# Design review: a nanobody against a cytochrome c7-like domain

The target was a cytochrome c7-like domain-containing protein from an Acidobacteriota bacterium.

Target sequence: MLRQQHNLGYGLALAATSVLLWGLLKGRGPNYDPAAQSGPQEPGATSGVFTPAHPSLADAWRDFFNRRPAPEQPIAYTHKVHLVKVGMHCTDCHVGADTGPDARIPGVKVCMTCHQVIATDKPEIKKLAAYLQRGEEIPWQRVYGFTALAHLKFNHAPHIRASVDCKVCHGDMTQVTVAARSVDITMGFCIDCHKAKNASIDCTVCHF

Starting nanobody, numbered sequentially along the chain: EVQLVESGGGLVQAGGSLRLSCVASGITSPSSIMAWYRQPPGNERDWVATILRRGTIYADSVKGRFTVSRDNAKNTLYLQMNSLEPEDTATYYCWDNRYDIWGQGTLVTVSS

Computed backbone of the complex, before any changes:
Amino acid sequence: MLRQQHNLGYGLALAATSVLLWGLLKGRGPNYDPAAQSGPQEPGATSGVFTPAHPSLADAWRDFFNRRPAPEQPIAYTHKVHLVKVGMHCTDCHVGADTGPDARIPGVKVCMTCHQVIATDKPEIKKLAAYLQRGEEIPWQRVYGFTALAHLKFNHAPHIRASVDCKVCHGDMTQVTVAARSVDITMGFCIDCHKAKNASIDCTVCHF
Amino acid sequence: EVQLVESGGGLVQAGGSLRLSCVASGITSPSSIMAWYRQPPGNERDWVATILRRGTIYADSVKGRFTVSRDNAKNTLYLQMNSLEPEDTATYYCWDNRYDIWGQGTLVTVSS
Repeated sequence: MLRQQHNLGYGLALAATSVLLWGLLKGRGPNYDPAAQSGPQEPGATSGVFTPAHPSLADAWRDFFNRRPAPEQPIAYTHKVHLVKVGMHCTDCHVGADTGPDARIPGVKVCMTCHQVIATDKPEIKKLAAYLQRGEEIPWQRVYGFTALAHLKFNHAPHIRASVDCKVCHGDMTQVTVAARSVDITMGFCIDCHKAKNASIDCTVCHF
Repeated sequence: EVQLVESGGGLVQAGGSLRLSCVASGITSPSSIMAWYRQPPGNERDWVATILRRGTIYADSVKGRFTVSRDNAKNTLYLQMNSLEPEDTATYYCWDNRYDIWGQGTLVTVSS
């Protein structure tokens, strides 16, 4: 909290200008942690101006202030509508999280089991129908994940058995339209929670 | 091993009724999304109805005539079929979203 005050708002006109410009120019480089904001992303995928991770000054500014853009998805899926208006639960679509390491991304057939008669005139539902007709799966952009270099043995099932709420790691999806990383799942994030719950912090429990 | 077994099919005259059952065995928790499909002779498998945690959805061709229900204590999905028409003749399959499995089907024949 105190760091935010020093960076953002100190009041003298010259000091405020200098602090804001200083914060921009410094970029919070050592304290900036893309992995702390979410799961790892492919390094250098879109960089063009500042670093492999930041293709423009505007992107670097947004990331510095934790205002990441939502990924462009092939289908503008709205979690809020399905969770709040329809009353679905996470594992109604993301099956397998309670029994294994991964939560599956639902296939187009799952969508169309309802959308054959619901909202069929909507452009996004017509796109779904086209994927099904072509026998293709939706090429989703991955929002959460770990780099292979992390050598992680992450498993959803033990966390579900321990009654860890999905929003602890994924944020409150009832407020979200297009999914984006909203929680930084760093090594420290894992360790802090494991210590608080008296769970193992042995290196080989998480890494291989 | 998770299995789905449909039963209750048979021969019925037009205007009649049948009740199909789909019993799930070997499951660790009930699926929130299950569906009925049917495959008419010589045709592709068609969606009939879906049951969700909070509601049911029907194909237009069966709406008002068919009712899906389930009993999670018995791991059983039901399809009540009323006012049957010859066009309802098909092999009926249940599908479970959680395990992504199908039953082997039960044949319904509706005679005119």

All structures and binding outcomes here were computed, and none was checked by experiment.

## Trial 1: Ser31Gly and Asp100Glu

Ser31Gly with Asp100Glu left predicted affinity about level with the starting design, which remained the baseline. In CDR3, Asp100 had formed a salt bridge with target Lys109, whereas the longer glutamate lay against target Val110. In CDR1, Gly31 only grazed target Asp92, and neighbouring Ser32 lost its hydrogen bond to that residue. New hydrogen bonds to target Gln116 and Thr113 may have offset the losses.

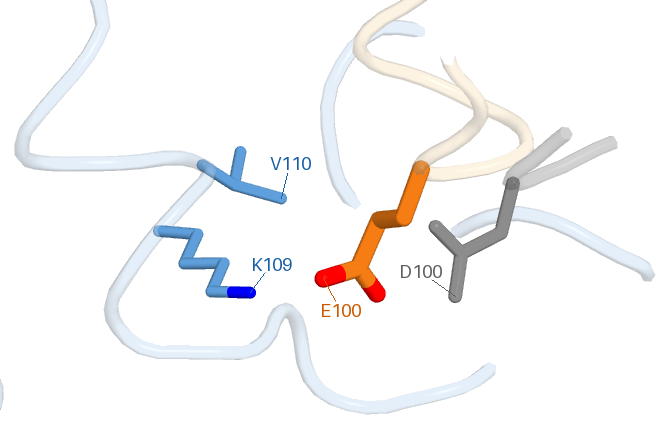
Asp100Glu near target Lys109 and Val110, with the old side chain gray, the new one orange and target residues blue. These views use one predicted model apiece and draw its polar contacts as dashes; the description keeps to bonds found in a majority of the models.

## Trial 2: Thr28Tyr and Ile33Ser

The variant carrying Thr28Tyr and Ile33Ser scored far below the baseline and could not be placed reliably on the target. In CDR1, Thr28 had made no steady contact, and Ile33 had only brushed target Met88, Asp92 and Thr113. Such light contacts did not explain so large a drop.

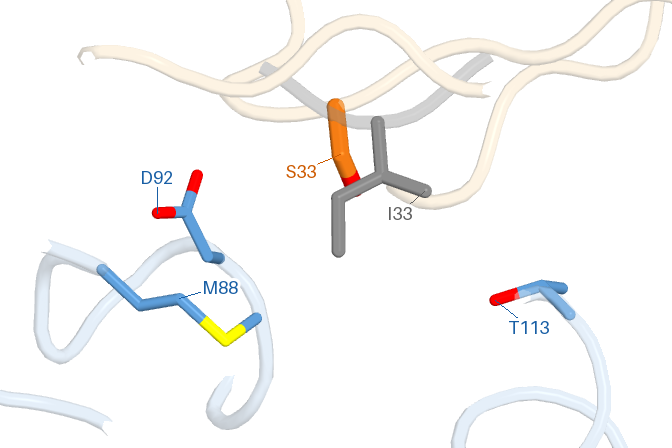
Ile33Ser beside target Met88, Asp92 and Thr113.

## Trial 3: Ser32Tyr and Arg53Ala

With Ser32Tyr and Arg53Ala, predicted affinity decreased sharply, and no trustworthy binding mode emerged. Binder Ser32 had hydrogen-bonded to target Asp92, while Arg53 in CDR2 had formed a salt bridge with that carboxylate and a hydrogen bond to target His89. Replacing both partners probably disrupted this polar cluster.

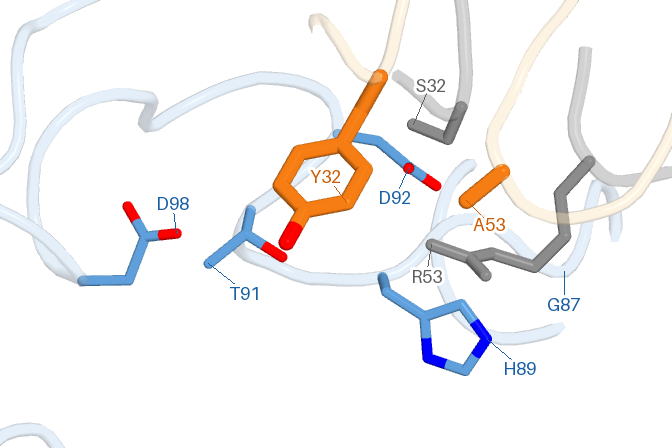
Ser32Tyr and Arg53Ala around target His89 and Asp92.

## Trial 4: Ile57Leu and Tyr58Leu

Ile57Leu and Tyr58Leu together scored above the baseline and were carried forward. In CDR2, Leu57 kept the isoleucine's contacts with target Cys114 and Ile118 and also reached Val117, suggesting that leucine's shape suited this hydrophobic patch. Binder position 58 stayed at the fringe of target Val117. Elsewhere, binder Trp95 and Trp102 settled against target Val110 and Lys109, respectively. Neither substitution was tested alone.

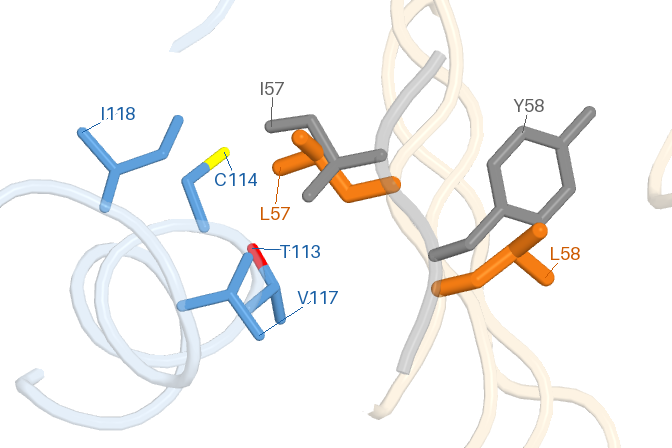
Ile57Leu and Tyr58Leu with target Cys114, Val117 and Ile118.

## Trial 5: Ile33Leu and Asp100Glu

After Ile33Leu and Asp100Glu, the nanobody was predicted to bind worse than the new baseline. Leu33 made firmer contact with target Thr113, and Glu100 moved its salt bridge from target Lys109 to Arg104. Meanwhile, binder Leu57 lost its packing against target Val117, as did binder Trp95 against target Val110 and Thr113. Those losses may have outweighed the new contacts.

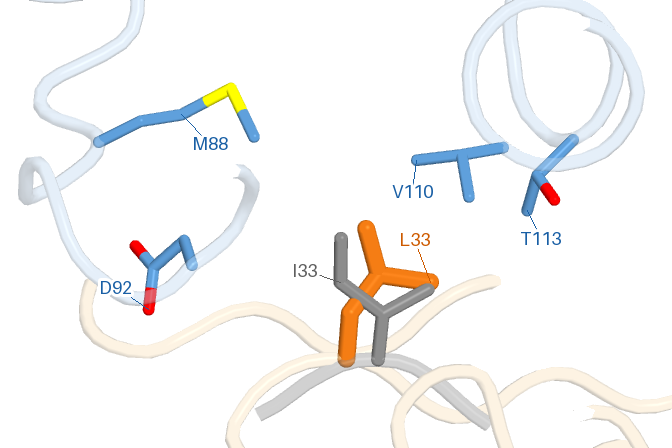
Ile33Leu among target Met88, Asp92, Val110 and Thr113.

## Trial 6: Arg53Thr and Arg98Tyr

Combining Arg53Thr with Arg98Tyr greatly decreased predicted affinity. Thr53 hydrogen-bonded to target Asp92 but gave up the salt bridge and the contact with target His89. In CDR3, Tyr98 likewise traded a salt bridge with target Asp98 for a hydrogen bond, while adding contacts with target Val95, Gly96 and Arg104. Losing positive charge opposite both aspartates was a plausible cost, although packing also loosened at target Lys109, Thr113 and Val117.

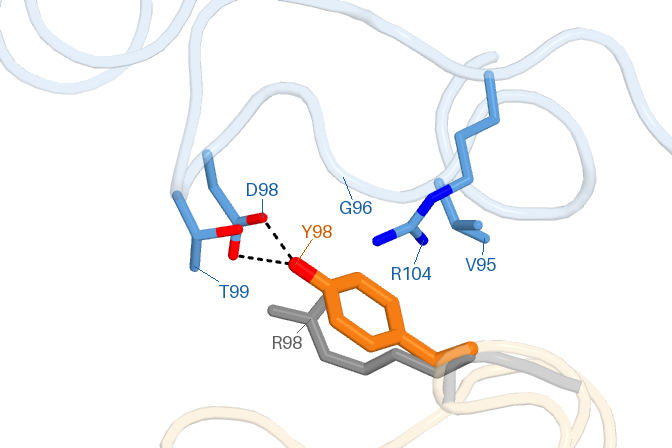
Arg98Tyr near target Val95, Gly96, Asp98 and Arg104.

## Trial 7: Gly55Leu and Asp100Glu

Gly55Leu plus Asp100Glu increased predicted affinity, and both joined the baseline. Binder position 55 had no steady target contact before or after, but nearby Leu52 shifted from target Cys114 to Met88. Glu100 again paired with target Arg104 in place of Lys109. Because that switch had also occurred in trial 5, it did not account for the gain by itself; an indirect effect on CDR2 was possible.

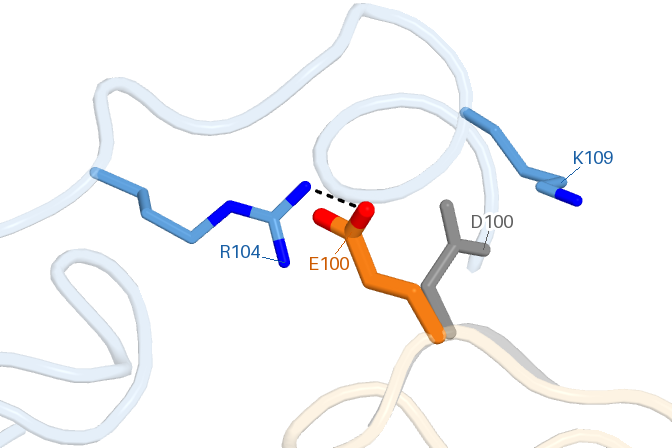
Asp100Glu with target Arg104 and Lys109.

## Trial 8: Ile33Val and Leu57Ile

Ile33Val, paired with the reversion Leu57Ile, scored far below the baseline. Ile57 still met target Val117 and Ile118 but no longer Cys114, and the smaller Val33 remained marginal to the interface. Binder Asn97 exchanged its hydrogen bond to the backbone of target Asp92 for one to that of Val110. The substitutions may have disturbed both the hydrophobic fit and the seating of CDR3.

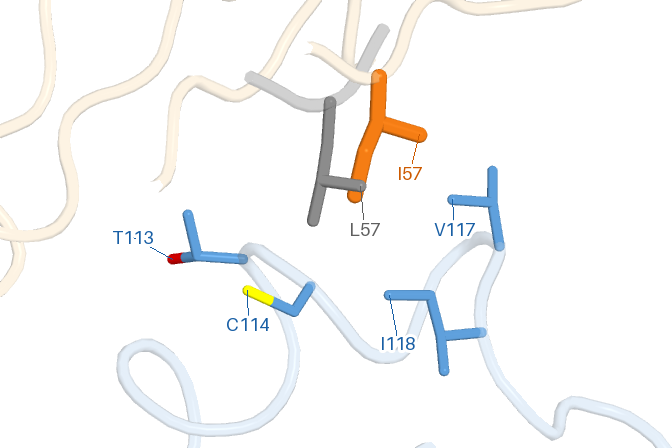
Leu57Ile beside target Cys114, Val117 and Ile118.

## Trial 9: Ser32Tyr and Trp95Phe

The design with Ser32Tyr and Trp95Phe was predicted to bind much worse. Tyr32 rested against target Asp92 without serine's hydrogen bond. Binder Trp95 had covered target Lys109, Val110 and Thr113, a surface the smaller phenylalanine hardly reached. Binder Asn97 and Glu100 also lost their polar links, so the damage appeared to spread beyond the substituted sites.

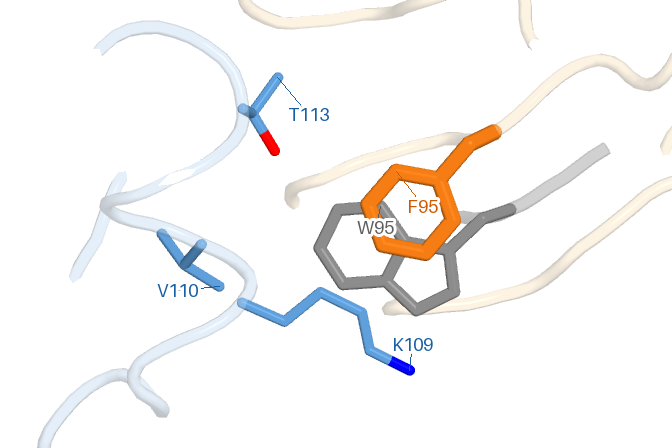
Trp95Phe with target Lys109, Val110 and Thr113.

## Trial 10: Ser32Pro and Thr50Met

Ser32Pro and Thr50Met brought a large decrease in predicted affinity. Each removed a hydroxyl: binder Ser32 had hydrogen-bonded to target Asp92, and Thr50 in CDR2 to the backbone of target Thr113. The nanobody shifted, with Pro32 against target Asp92 and Met50 against target Cys114. Nonpolar contact apparently could not replace those bonds.

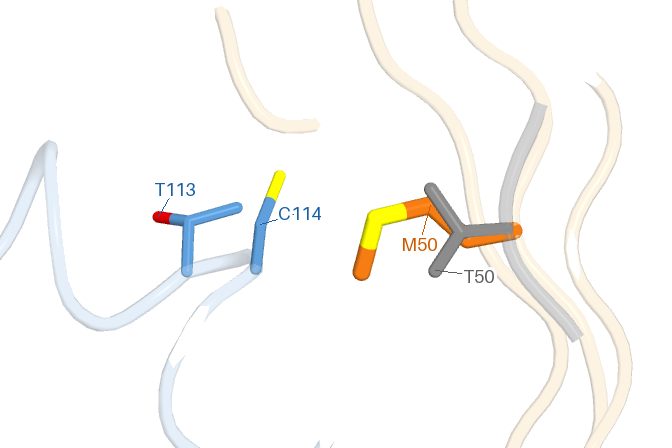
Thr50Met near target Thr113 and Cys114, with the old binder laid onto the new pose.

## Trial 11: Ser32Tyr and Leu57Met

Ser32Tyr, this time with Leu57Met, scored far below the baseline. Tyr32 scarcely met target Asp92, and the flexible Met57 retained target Cys114 and Ile118 but missed Val117. Binder Trp47 and Asn97 lost their hydrogen bonds to the target backbone. New ones to target Asp98 and Gln116 evidently did not compensate.

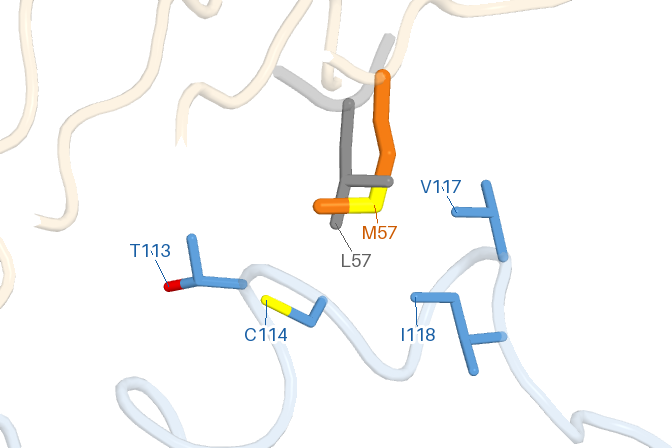
Leu57Met alongside target Cys114, Val117 and Ile118.

## Trial 12: Ser32Glu and Thr50Tyr

With Ser32Glu and Thr50Tyr, the nanobody was predicted to bind far worse, and its placement was too uncertain to assign contacts. Judging from the baseline, glutamate would put a negative charge beside target Asp92, and tyrosine could crowd the space where threonine had bonded to the backbone of target Thr113.

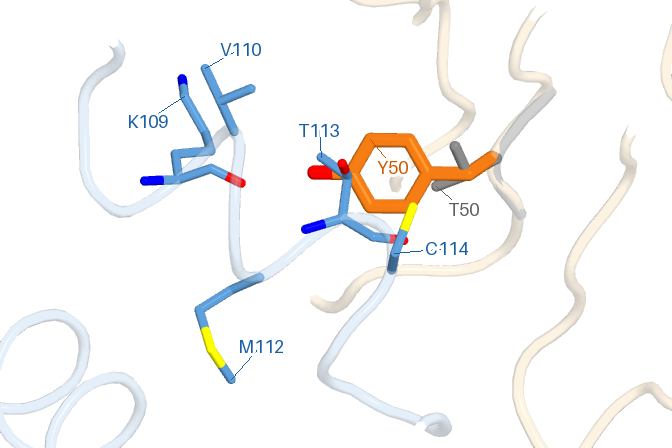
Thr50Tyr near target Val110, Thr113 and Cys114, with the variant laid onto the earlier design's pose.

## Trial 13: Asn97Phe and Glu100Tyr

Introducing Asn97Phe and Glu100Tyr into CDR3 decreased predicted affinity steeply. Phe97 lay against target Val110 and Thr113 but lacked asparagine's bond to the backbone of target Asp92. Tyr100 touched target Arg104 without a charge to pair with it. The binder moved and lost its hydrogen bonds to the backbone of target Thr113, suggesting that CDR3's polar contacts had helped orient it.

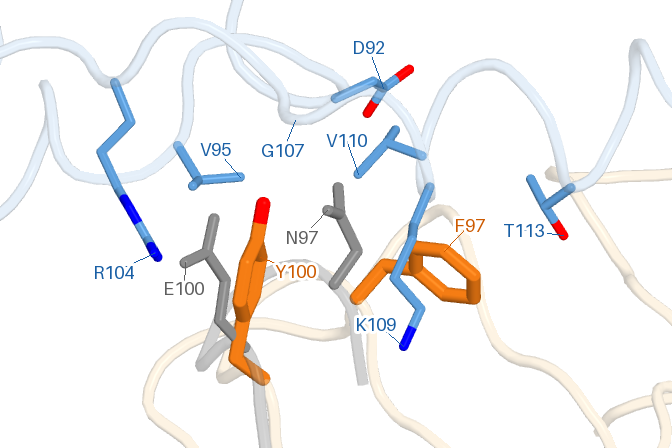
Asn97Phe and Glu100Tyr among target Asp92, Arg104, Val110 and Thr113.

## Trial 14: Arg53Ser and Asn97Leu

The pairing of Arg53Ser and Asn97Leu scored far below the baseline. Ser53 bonded to the backbone of target Gly87 instead of engaging His89 and Asp92. Leu97 contacted target Asp92 and Val110 but, though similar in size to asparagine, had no side-chain amide to bond with. Again the nanobody shifted and lost its bonds to the backbone of target Thr113.

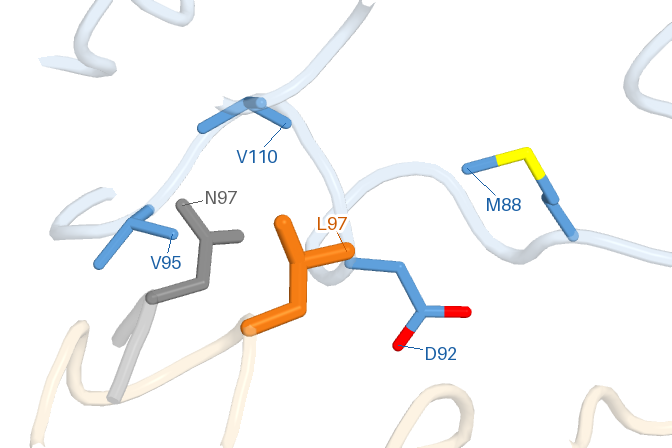
Asn97Leu with target Met88, Asp92, Val95 and Val110.

## Trial 15: Ile33Leu and Leu52Tyr

Ile33Leu with Leu52Tyr was predicted to bind better and became the baseline. In CDR2, Tyr52 preserved leucine's contact with target Met88 and added packing and a hydrogen bond at target Asp92. An aromatic ring bearing a hydroxyl plausibly suited this mixed nonpolar and acidic surface. Leu33 only skimmed target Val110 and Thr113, but the pair's contributions were not separated.

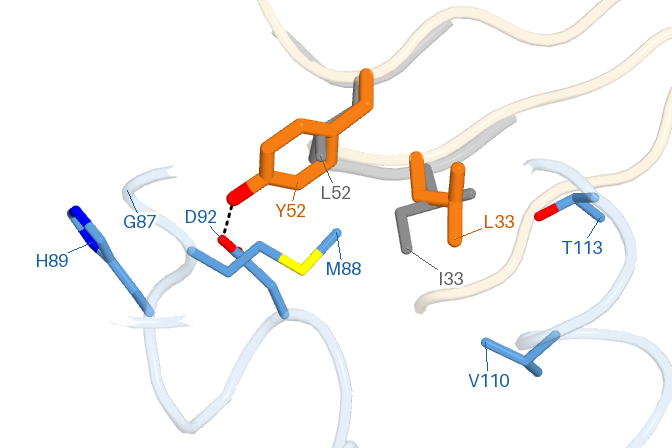
Leu52Tyr and Ile33Leu near target Met88, Asp92, Val110 and Thr113.

## Trial 16: Ala35Leu and Asn97His

Ala35Leu and Asn97His decreased predicted affinity. His97 kept the bond to the backbone of target Asp92 and the contact with Val110, and also reached target Val95. The bulkier Leu35 pressed against target Thr113, while binder Trp47 lost its bond to that residue's backbone and binder Trp102 left target Lys109. Crowding was one possible cause.

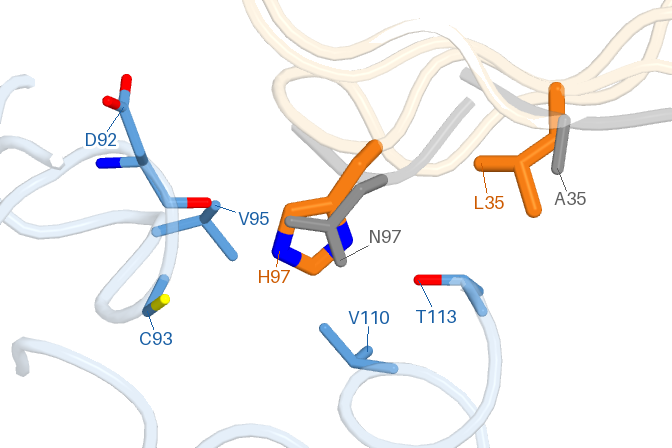
Asn97His and Ala35Leu beside target Asp92, Val95, Val110 and Thr113.

## Trial 17: Arg53Thr and Arg98Lys

Arg53Thr with Arg98Lys scored about the same as the baseline and was not adopted. Thr53 had no steady target contact, and Lys98 only brushed target Val95 and Asp98, so both arginine salt bridges were gone. The contacts did not explain this tolerance. Unlike in trial 6, binder position 98 stayed positive and Tyr52 was available to target Asp92; either might have helped.

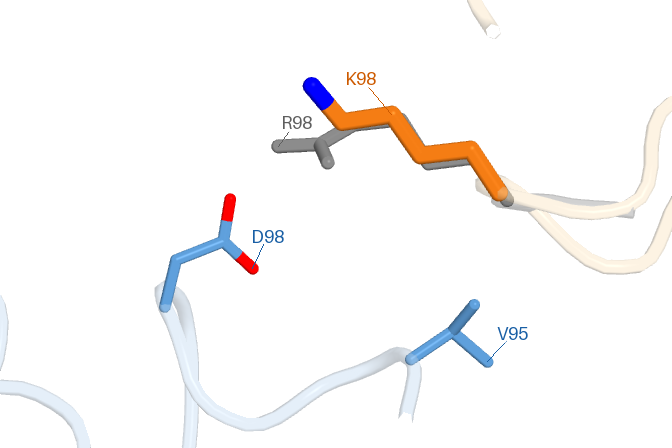
Arg98Lys near target Val95 and Asp98.

## The final design

The best design came from trial 15 and scored far above the start. It carried Ile33Leu, Leu52Tyr, Gly55Leu, Ile57Leu, Tyr58Leu and Asp100Glu, and its interface was predicted with confidence.

Final sequence: EVQLVESGGGLVQAGGSLRLSCVASGITSPSSLMAWYRQPPGNERDWVATIYRRLTLLADSVKGRFTVSRDNAKNTLYLQMNSLEPEDTATYYCWDNRYEIWGQGTLVTVSS

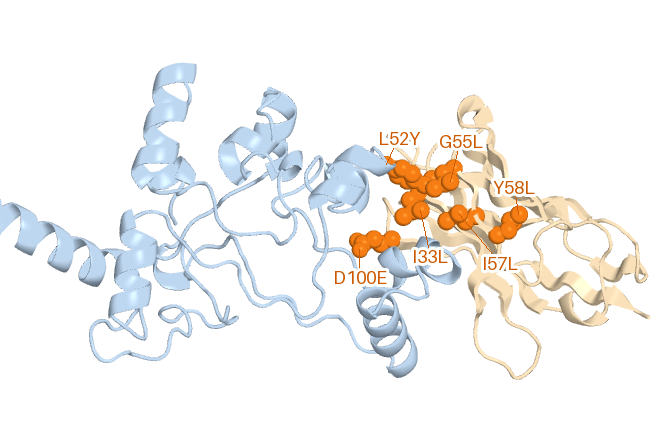
The final complex, with the target pale blue, the binder pale orange and side chains that differ from the start as orange spheres.

## What this target wants from a binder

The predictions favored hydrogen-bond donors around target Asp92: a small serine at binder position 32, tyrosine at 52 and asparagine at 97. On the hydrophobic patch of target Cys114, Val117 and Ile118, they favored leucine at binder position 57 over isoleucine or methionine. Binder Trp47 and the compact Thr50 held the backbone of target Thr113, while framework Tyr37 and Trp102 lay against target Lys109.

Charge preferences were less firm. Binder Arg53, Arg98 and Glu100 paired with target Asp92, Asp98 and Arg104, respectively, yet the arginines could give way to threonine and lysine in the final design with little predicted change.

The predictions argued against tyrosine, proline or glutamate at binder position 32, larger side chains at 50 and nonpolar ones at 97. They also gave more limited reason to avoid shrinking positions 33 and 95. Because every substitution was tested with a partner, each of these preferences remained an inference.